Designing a minibinder against a bacterial DUF4440 protein

A phenylalanine on a short helical stretch marks the site considered here on the target, a bacterial DUF4440 domain-containing protein. The binder is a 64-residue minibinder. Every structure and every effect on binding described below is a computed prediction, not a measurement.

Target sequence: MHTCRSSLIALVIALTTLASPGRAESPLARGVFEAESLFARTMADRDVKTFASFVAVDAVFFGGRGVLRGKAAIVEGWKPFFEGVEPPFSWKPEQVEVLDSGKLAHSSGPVLDPTGRRIATFNSVWRLERDGRWRVVFDKGCAVCDSLRAQ

Starting design: EELTEDEVYDIIEKILKKDHGIDIKKAAVLIFKDRGENPSYFVIVAYKGKTFKYKIPADKKELQ

That phenylalanine is F81. At the start, the binder's A28, L30 and A46 lie against it, while the binder's first strand pairs with the backbone of target G63. A script chooses the mutations, and each mutant is built on the running best, initially the starting design. Mutations carry forward only where stated. Mutated positions always belong to the binder, and the residues they contact belong to the target.

V29D/I44D puts aspartates into the first and second strands. V29 only grazes target G63, G64, R65 and F81, while I44 rests on F89 and I119. The mutant's affinity is estimated to be far lower than that of the running best, and no reliable bound arrangement emerges. Burying a charge against F89 and I119 is probably costly, and aspartate also suits strands poorly, so either mutation could contribute.

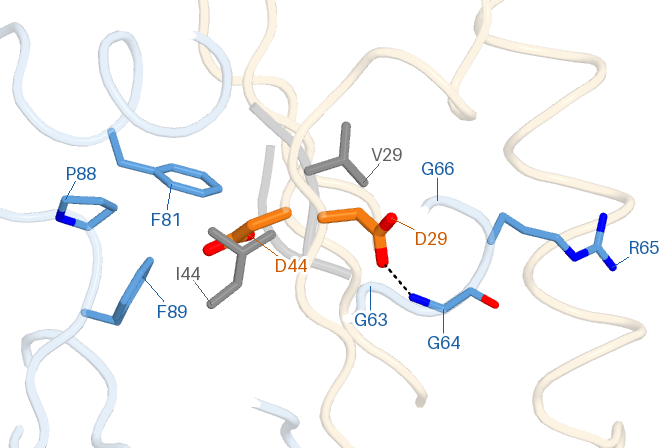
V29D/I44D near target G63 to G66, F81, P88 and F89, with old side chains gray, new ones orange and target residues blue. The close-ups each come from a single predicted structure, whose polar contacts are dashed; the text counts only contacts that most of the models share.

I24V/V29A/L30F changes a loop residue with no lasting contact, the lightly engaged V29, and L30, which sits against F81 and F89. This mutant is predicted to perform far worse than the running best. F30 reaches the same two rings, but the binder shifts, and its F32 trades target G141 for I119. The larger side chain may not fit where leucine does.

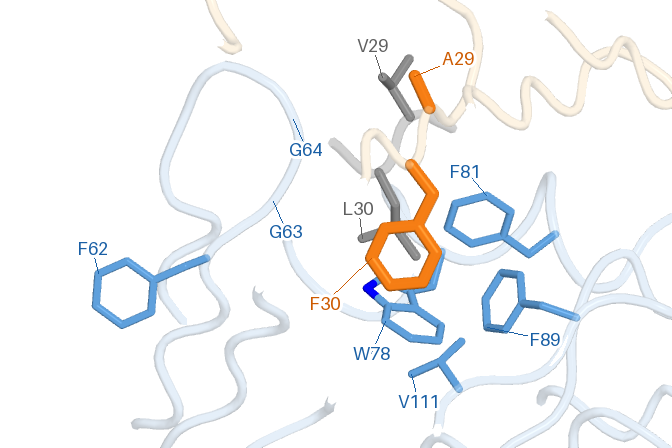
L30F and V29A among target F62, G63, G64, W78, F81 and F89.

K25N/K33H replaces a loop lysine with no regular partner and a first-strand lysine that brushes C142 and A143. In the model, the binder performs much like the running best. N25 stays free and H33 skims A143, suggesting that neither lysine contributes much.

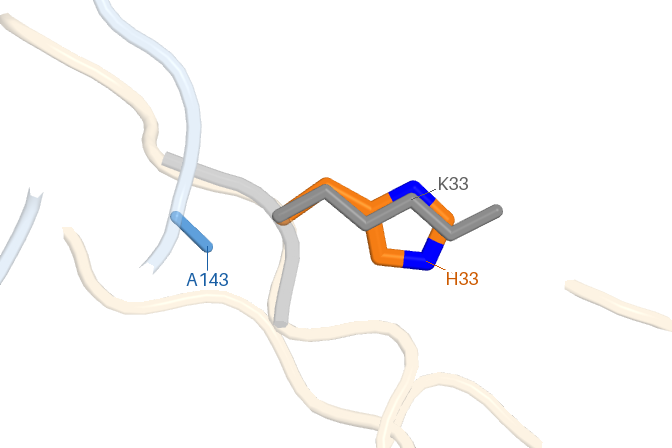
K33H beside target A143.

L30V/F32E/K48M alters L30, on F81 and F89, and its strand neighbor F32, on A120, G141 and A143, along with K48, a loop residue just reaching E83. After these mutations, predicted affinity is far lower, and the binder cannot be placed with confidence. A shorter side chain at 30 and a charge at 32 plausibly weaken two nonpolar contacts at once.

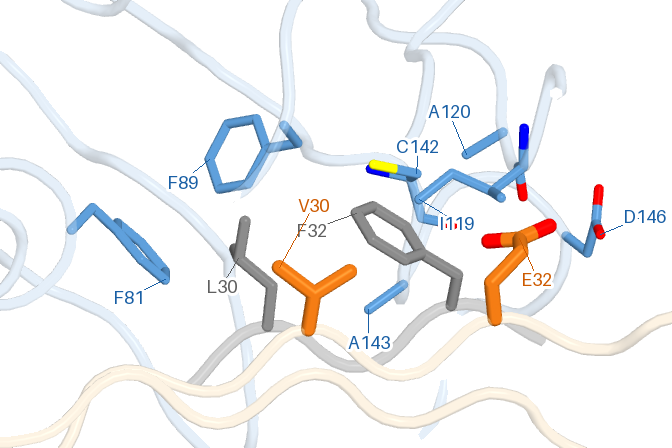
F32E and L30V with target F81, F89, I119, A120 and A143.

V29A/L30A/G49L trims V29, near the G63 to R65 loop, and L30, on F81 and F89, and enlarges a loop glycine close to E83 and G84. In this model, the mutations appear to leave the binder much worse at binding. No dependable complex forms, perhaps because alanine at 30 is too short to reach both rings.

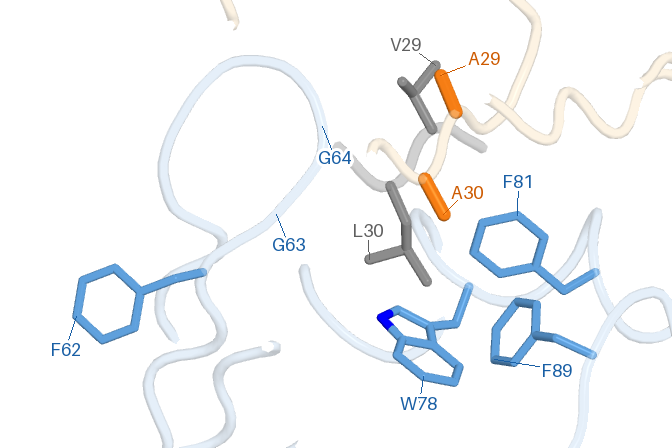
L30A and V29A with target F62, G63, G64, W78, F81 and F89.

K25R/A46V changes the free loop lysine and A46, a second-strand residue lying against P80 and F81. Affinity is estimated to be lower than that of the running best. R25 grazes R65, and V46 keeps both partners and adds P88, which the binder's T51 no longer contacts. The branched valine may hold the sheet away from the target.

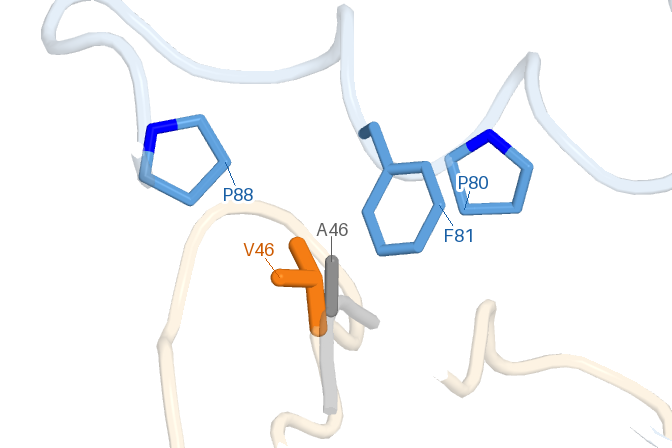
A46V against target P80, F81 and P88.

D6N/F42N/K55E involves D6 in the helix and K55 in the third strand, neither with a steady partner, and F42 in the second strand, in faint contact with I119. The mutant is predicted to perform better and becomes the running best. E55 forms a salt bridge with R117, N42 settles on I119, and N6 brushes R65. The binder's F32 also gains target I119, and its K53 pairs with target D113. Reversing the charge near R117 is a plausible cause, though the three mutations are not tested separately.

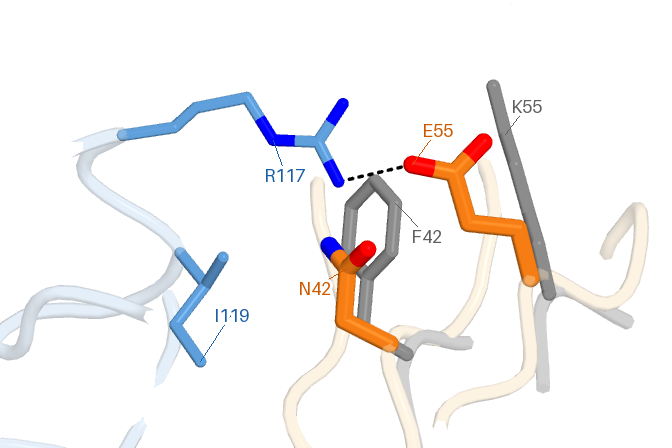
F42N and K55E with target R117 and I119.

K33N/G49A changes two marginal contacts, K33 with A143 and G49 with E83 and G84. As modelled, the binder performs about as well as the running best. N33 makes a backbone hydrogen bond with V144, A49 leans on E83, and binder D34 pairs with target R117, but binder I44 loses target I119. The gains and the loss may cancel.

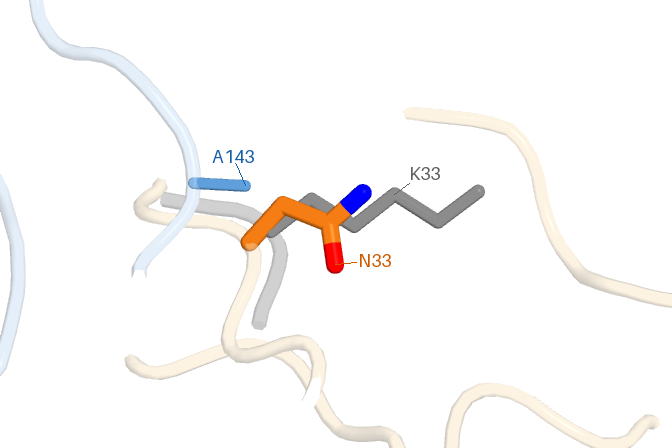
K33N beside target A143.

V29A/I31K changes two first-strand residues that both rest on G64 in the running best, where V29 also bonds to that glycine backbone to backbone. With these mutations, computed affinity is lower. A29 keeps only glancing contacts, K31 makes a backbone hydrogen bond with G63, and binder F32 loses target V111. Valine and isoleucine favor strands, so they probably help hold this edge against the target loop.

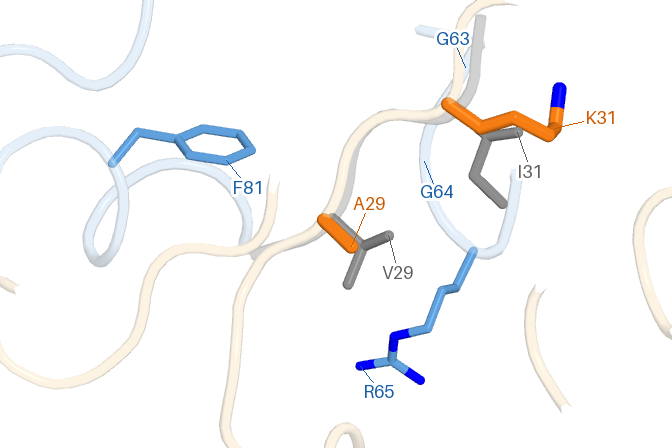
V29A/I31K along target G63, G64, R65 and F81.

D10P/L30V/D34N alters helix residue D10, salt-bridged to R65, along with L30, on F81 and F89, and D34, which skims A143 and R149. The model suggests a binder that is worse at binding. The salt bridge disappears, V30 reaches only F81, and N34 makes only light contacts. Either loss could matter, and proline may also distort the helix.

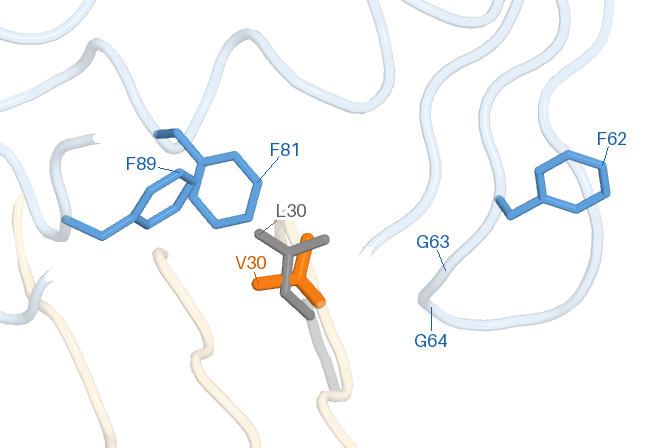
L30V with target F62, G63, G64, F81 and F89.

Y9D/R35Y/G49Y replaces helix residue Y9, lying on G64 and R65, and two loop residues. R35 bonds to the backbone of V144 and presses against the like-charged R149, while G49 just reaches E83 and G84. Estimated affinity falls below that of the running best. D9 forms a salt bridge with R65 as binder D10 loses its own, Y35 meets C145, and Y49 meets E83. Binder I24 and V29 move onto target R65, with V29 leaving G64. The new salt bridge seems merely to replace the old, at the cost of the tyrosine's packing.

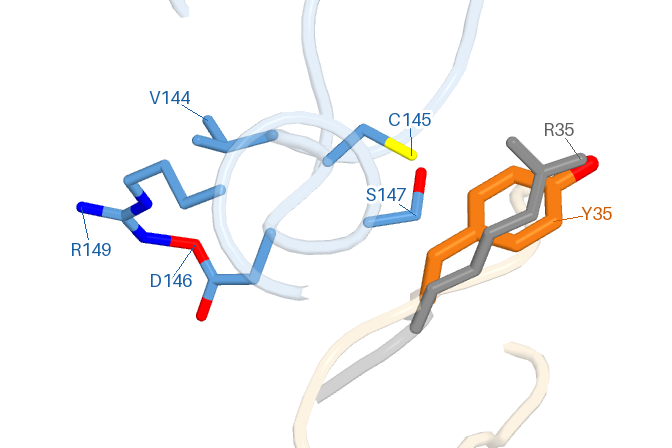
R35Y near target V144, C145, D146 and R149.

I31Y/K33I changes I31, resting on G64, and K33, at the fringe of A143. Against the target, this mutant is predicted to do worse than the running best. Y31 stays on G64 and hydrogen bonds to its backbone, and I33 grazes A143 and V144, but binder V29 loses its packing on G64. The bulky ring may disturb the strand's fit along the loop.

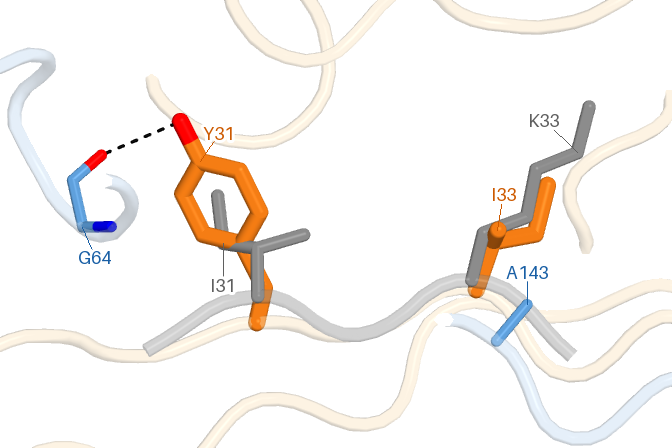
I31Y/K33I with target G64 and A143.

A28F/D34W/A46V enlarges both alanines facing P80 and F81, as well as D34, loosely touching A143 and R149. The modelled binder falls far short of the running best and finds no convincing position on the target. Crowding against P80 and F81 is a likely reason, consistent with the earlier mutant carrying A46V.

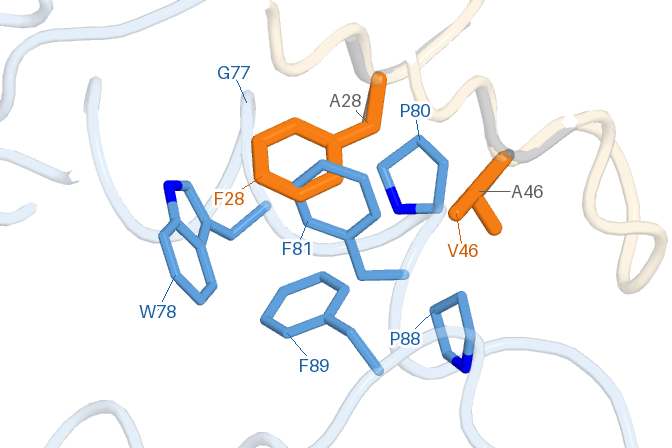
A28F and A46V, laid onto the earlier design's pose, with target G77, W78, P80, F81, P88 and F89.

Y9E/V29T/A46W changes Y9, on G64 and R65, V29, bonded to G64, and A46, on P80 and F81. Afterwards, expected affinity is much lower. The bound structure is too uncertain to read contacts from, but tryptophan is probably too large for the space at 46.

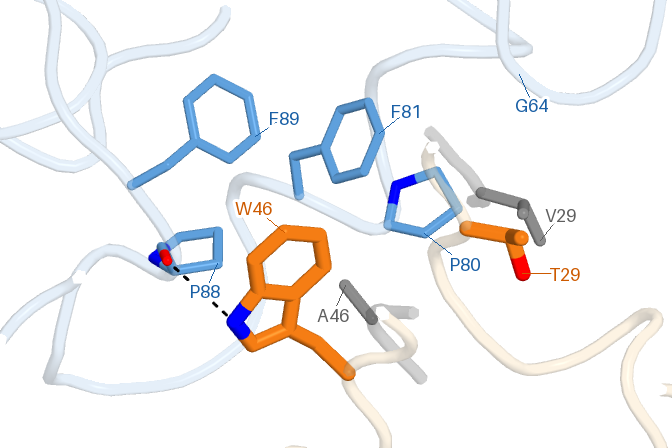
A46W and V29T with target G64, P80, F81, P88 and F89.

E5Q/K53Y changes helix residue E5, which brushes G64, and third-strand K53, which pairs with D113 but lies near the positive R117. In this model, the mutations appear to leave the binder better at binding, and the mutant becomes the running best. Q5 hydrogen bonds to the backbone of G64, while Y53 bonds to that of P88 and lies against P114. Binder L30 gains target G63 and W78, and the strand's backbone pairing moves from binder V29 with target G64 to binder I31 with target G63. Ring packing on proline, new hydrogen bonds and relief of charge repulsion may together outweigh the lost salt bridge.

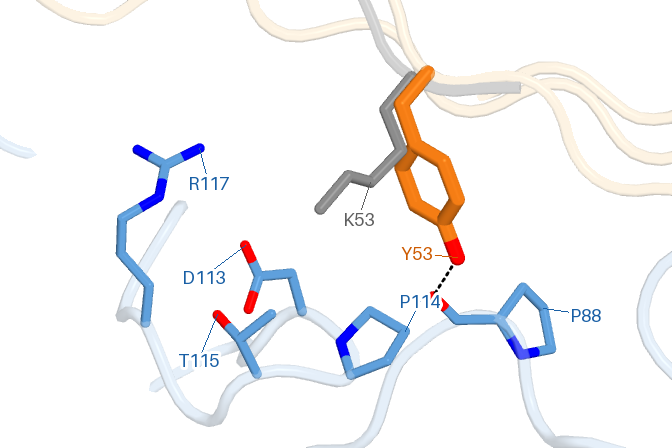
K53Y among target P88, D113, P114 and R117.

E2Y/R35E/G36S changes three loop residues. E2 has no steady partner, R35 now lies on A143 and C145 with a backbone bond to V144, and G36 skims D146. Affinity is estimated to be close to that of the running best. E35 retains only A143, and Y2 and S36 add nothing new, so the arginine's extra contacts appear dispensable.

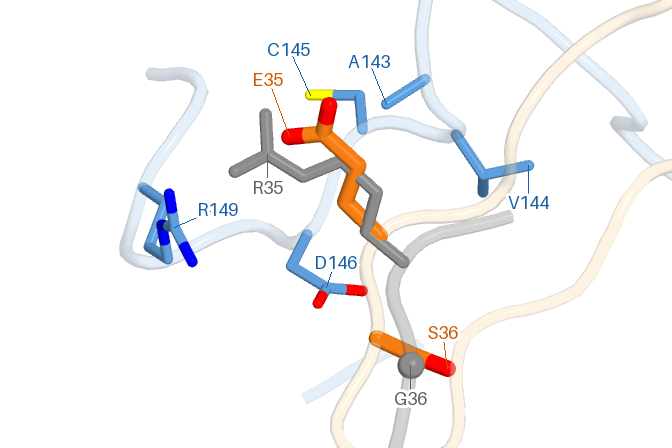
R35E and G36S near target A143 to D146 and R149.

F32Q/D34M replaces F32, seated on V111, I119, A120 and G141, and D34, in slight contact with A143 and V144. The mutant is predicted to perform on par with the running best. Q32 keeps A120 and G141 and bonds to the backbone of C142, while M34 covers I119 and V144. Binder L30 loses target G63 and W78, and binder I31 loses its bond to G63. The new contacts may offset these losses, and a ring at 32 seems not to be essential in this combination.

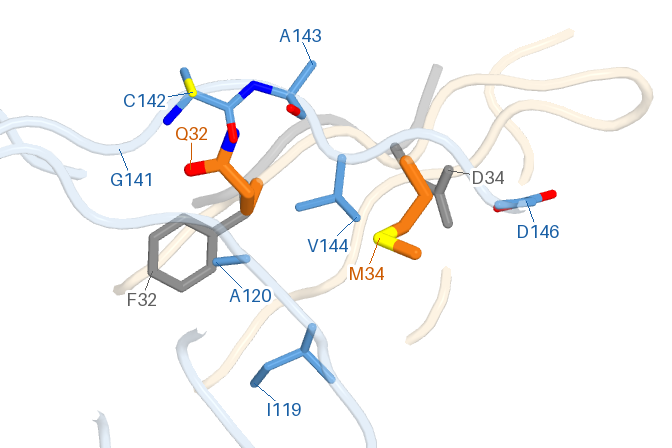
F32Q/D34M with target I119, A120 and G141 to V144.

D34M/R35E changes the lightly engaged D34 together with R35, which contacts A143, V144 and C145. When assessed in the model, the binder behaves like the running best. M34 again lies on I119 and V144, and E35 keeps only A143. Either the changes balance or this edge of the interface matters little.

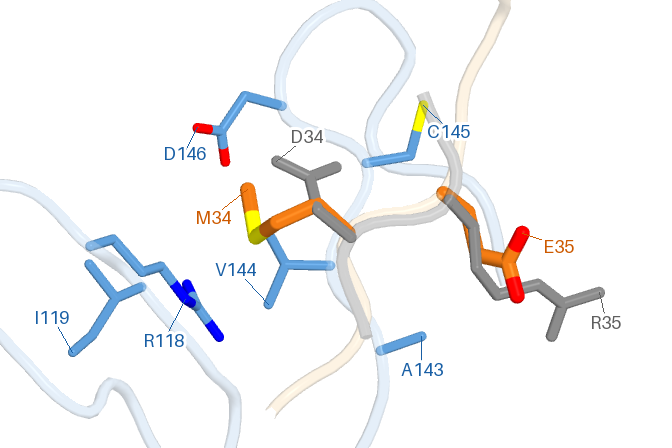
D34M/R35E with target R118, I119 and A143 to D146.

I15K/D34M changes a helix residue with no lasting target contact, along with D34 at the edge of A143 and V144. After these mutations, predicted affinity is about the same. K15 stays unengaged and M34 meets I119 and V144. The contacts do not explain why this added packing brings no gain.

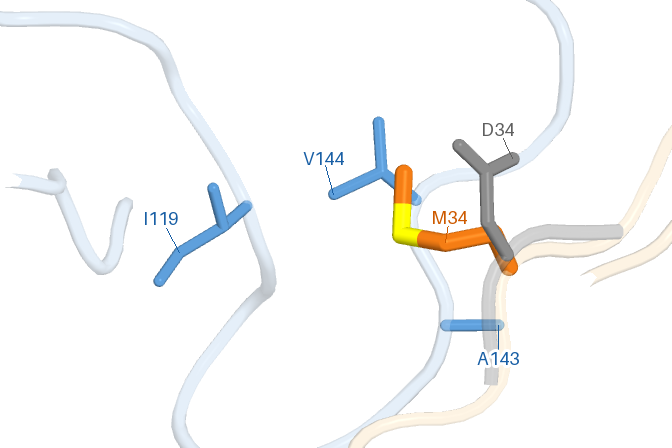
D34M with target I119, A143 and V144.

The best design overall combines D6N/F42N/K55E with E5Q/K53Y. It is predicted to bind far better than the starting design, and its interface is modelled with confidence.

Final design: EELTQNEVYDIIEKILKKDHGIDIKKAAVLIFKDRGENPSYNVIVAYKGKTFYYEIPADKKELQ

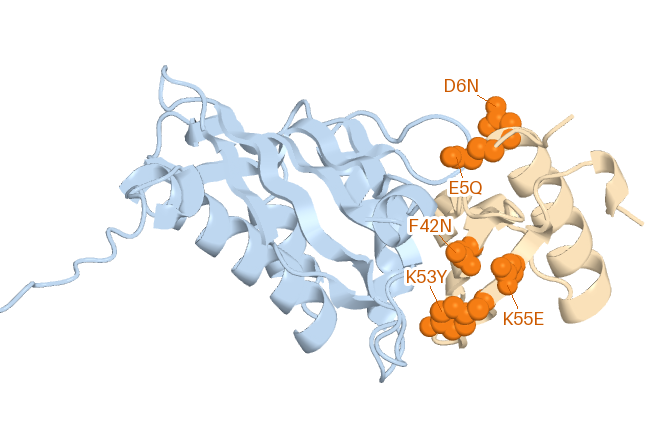
The final complex, with the target pale blue, the binder pale orange and side chains that differ from the start as orange spheres.

The predictions favor a binder whose sheet fits closely over the nonpolar patch around target F81 and F89. That means leucine at binder position 30, isoleucine at 44, and small alanines at 28 and 46 opposite target P80 and F81. Strand-forming V29 and I31 suit the edge along target G63 and G64, and the binder's Y9 and D10 engage target R65. Position 32 covers target A120 and G141 with phenylalanine, or with glutamine when M34 accompanies it.

Around this core, the predictions favor neutral amides at binder positions 5, 6 and 42, tyrosine at 53 against target P88 and P114, and glutamate at 55, although its salt bridge to target R117 is not among the final contacts. Positions 33 to 36 tolerate several substitutions without predicted gain. The changes to avoid are added bulk at 28 or 46, a larger or smaller side chain at 30, negative charge at 9, 32 or 44, proline at 10, and replacement of V29 or I31. Since every mutant carries several mutations, these preferences are inferred from combinations.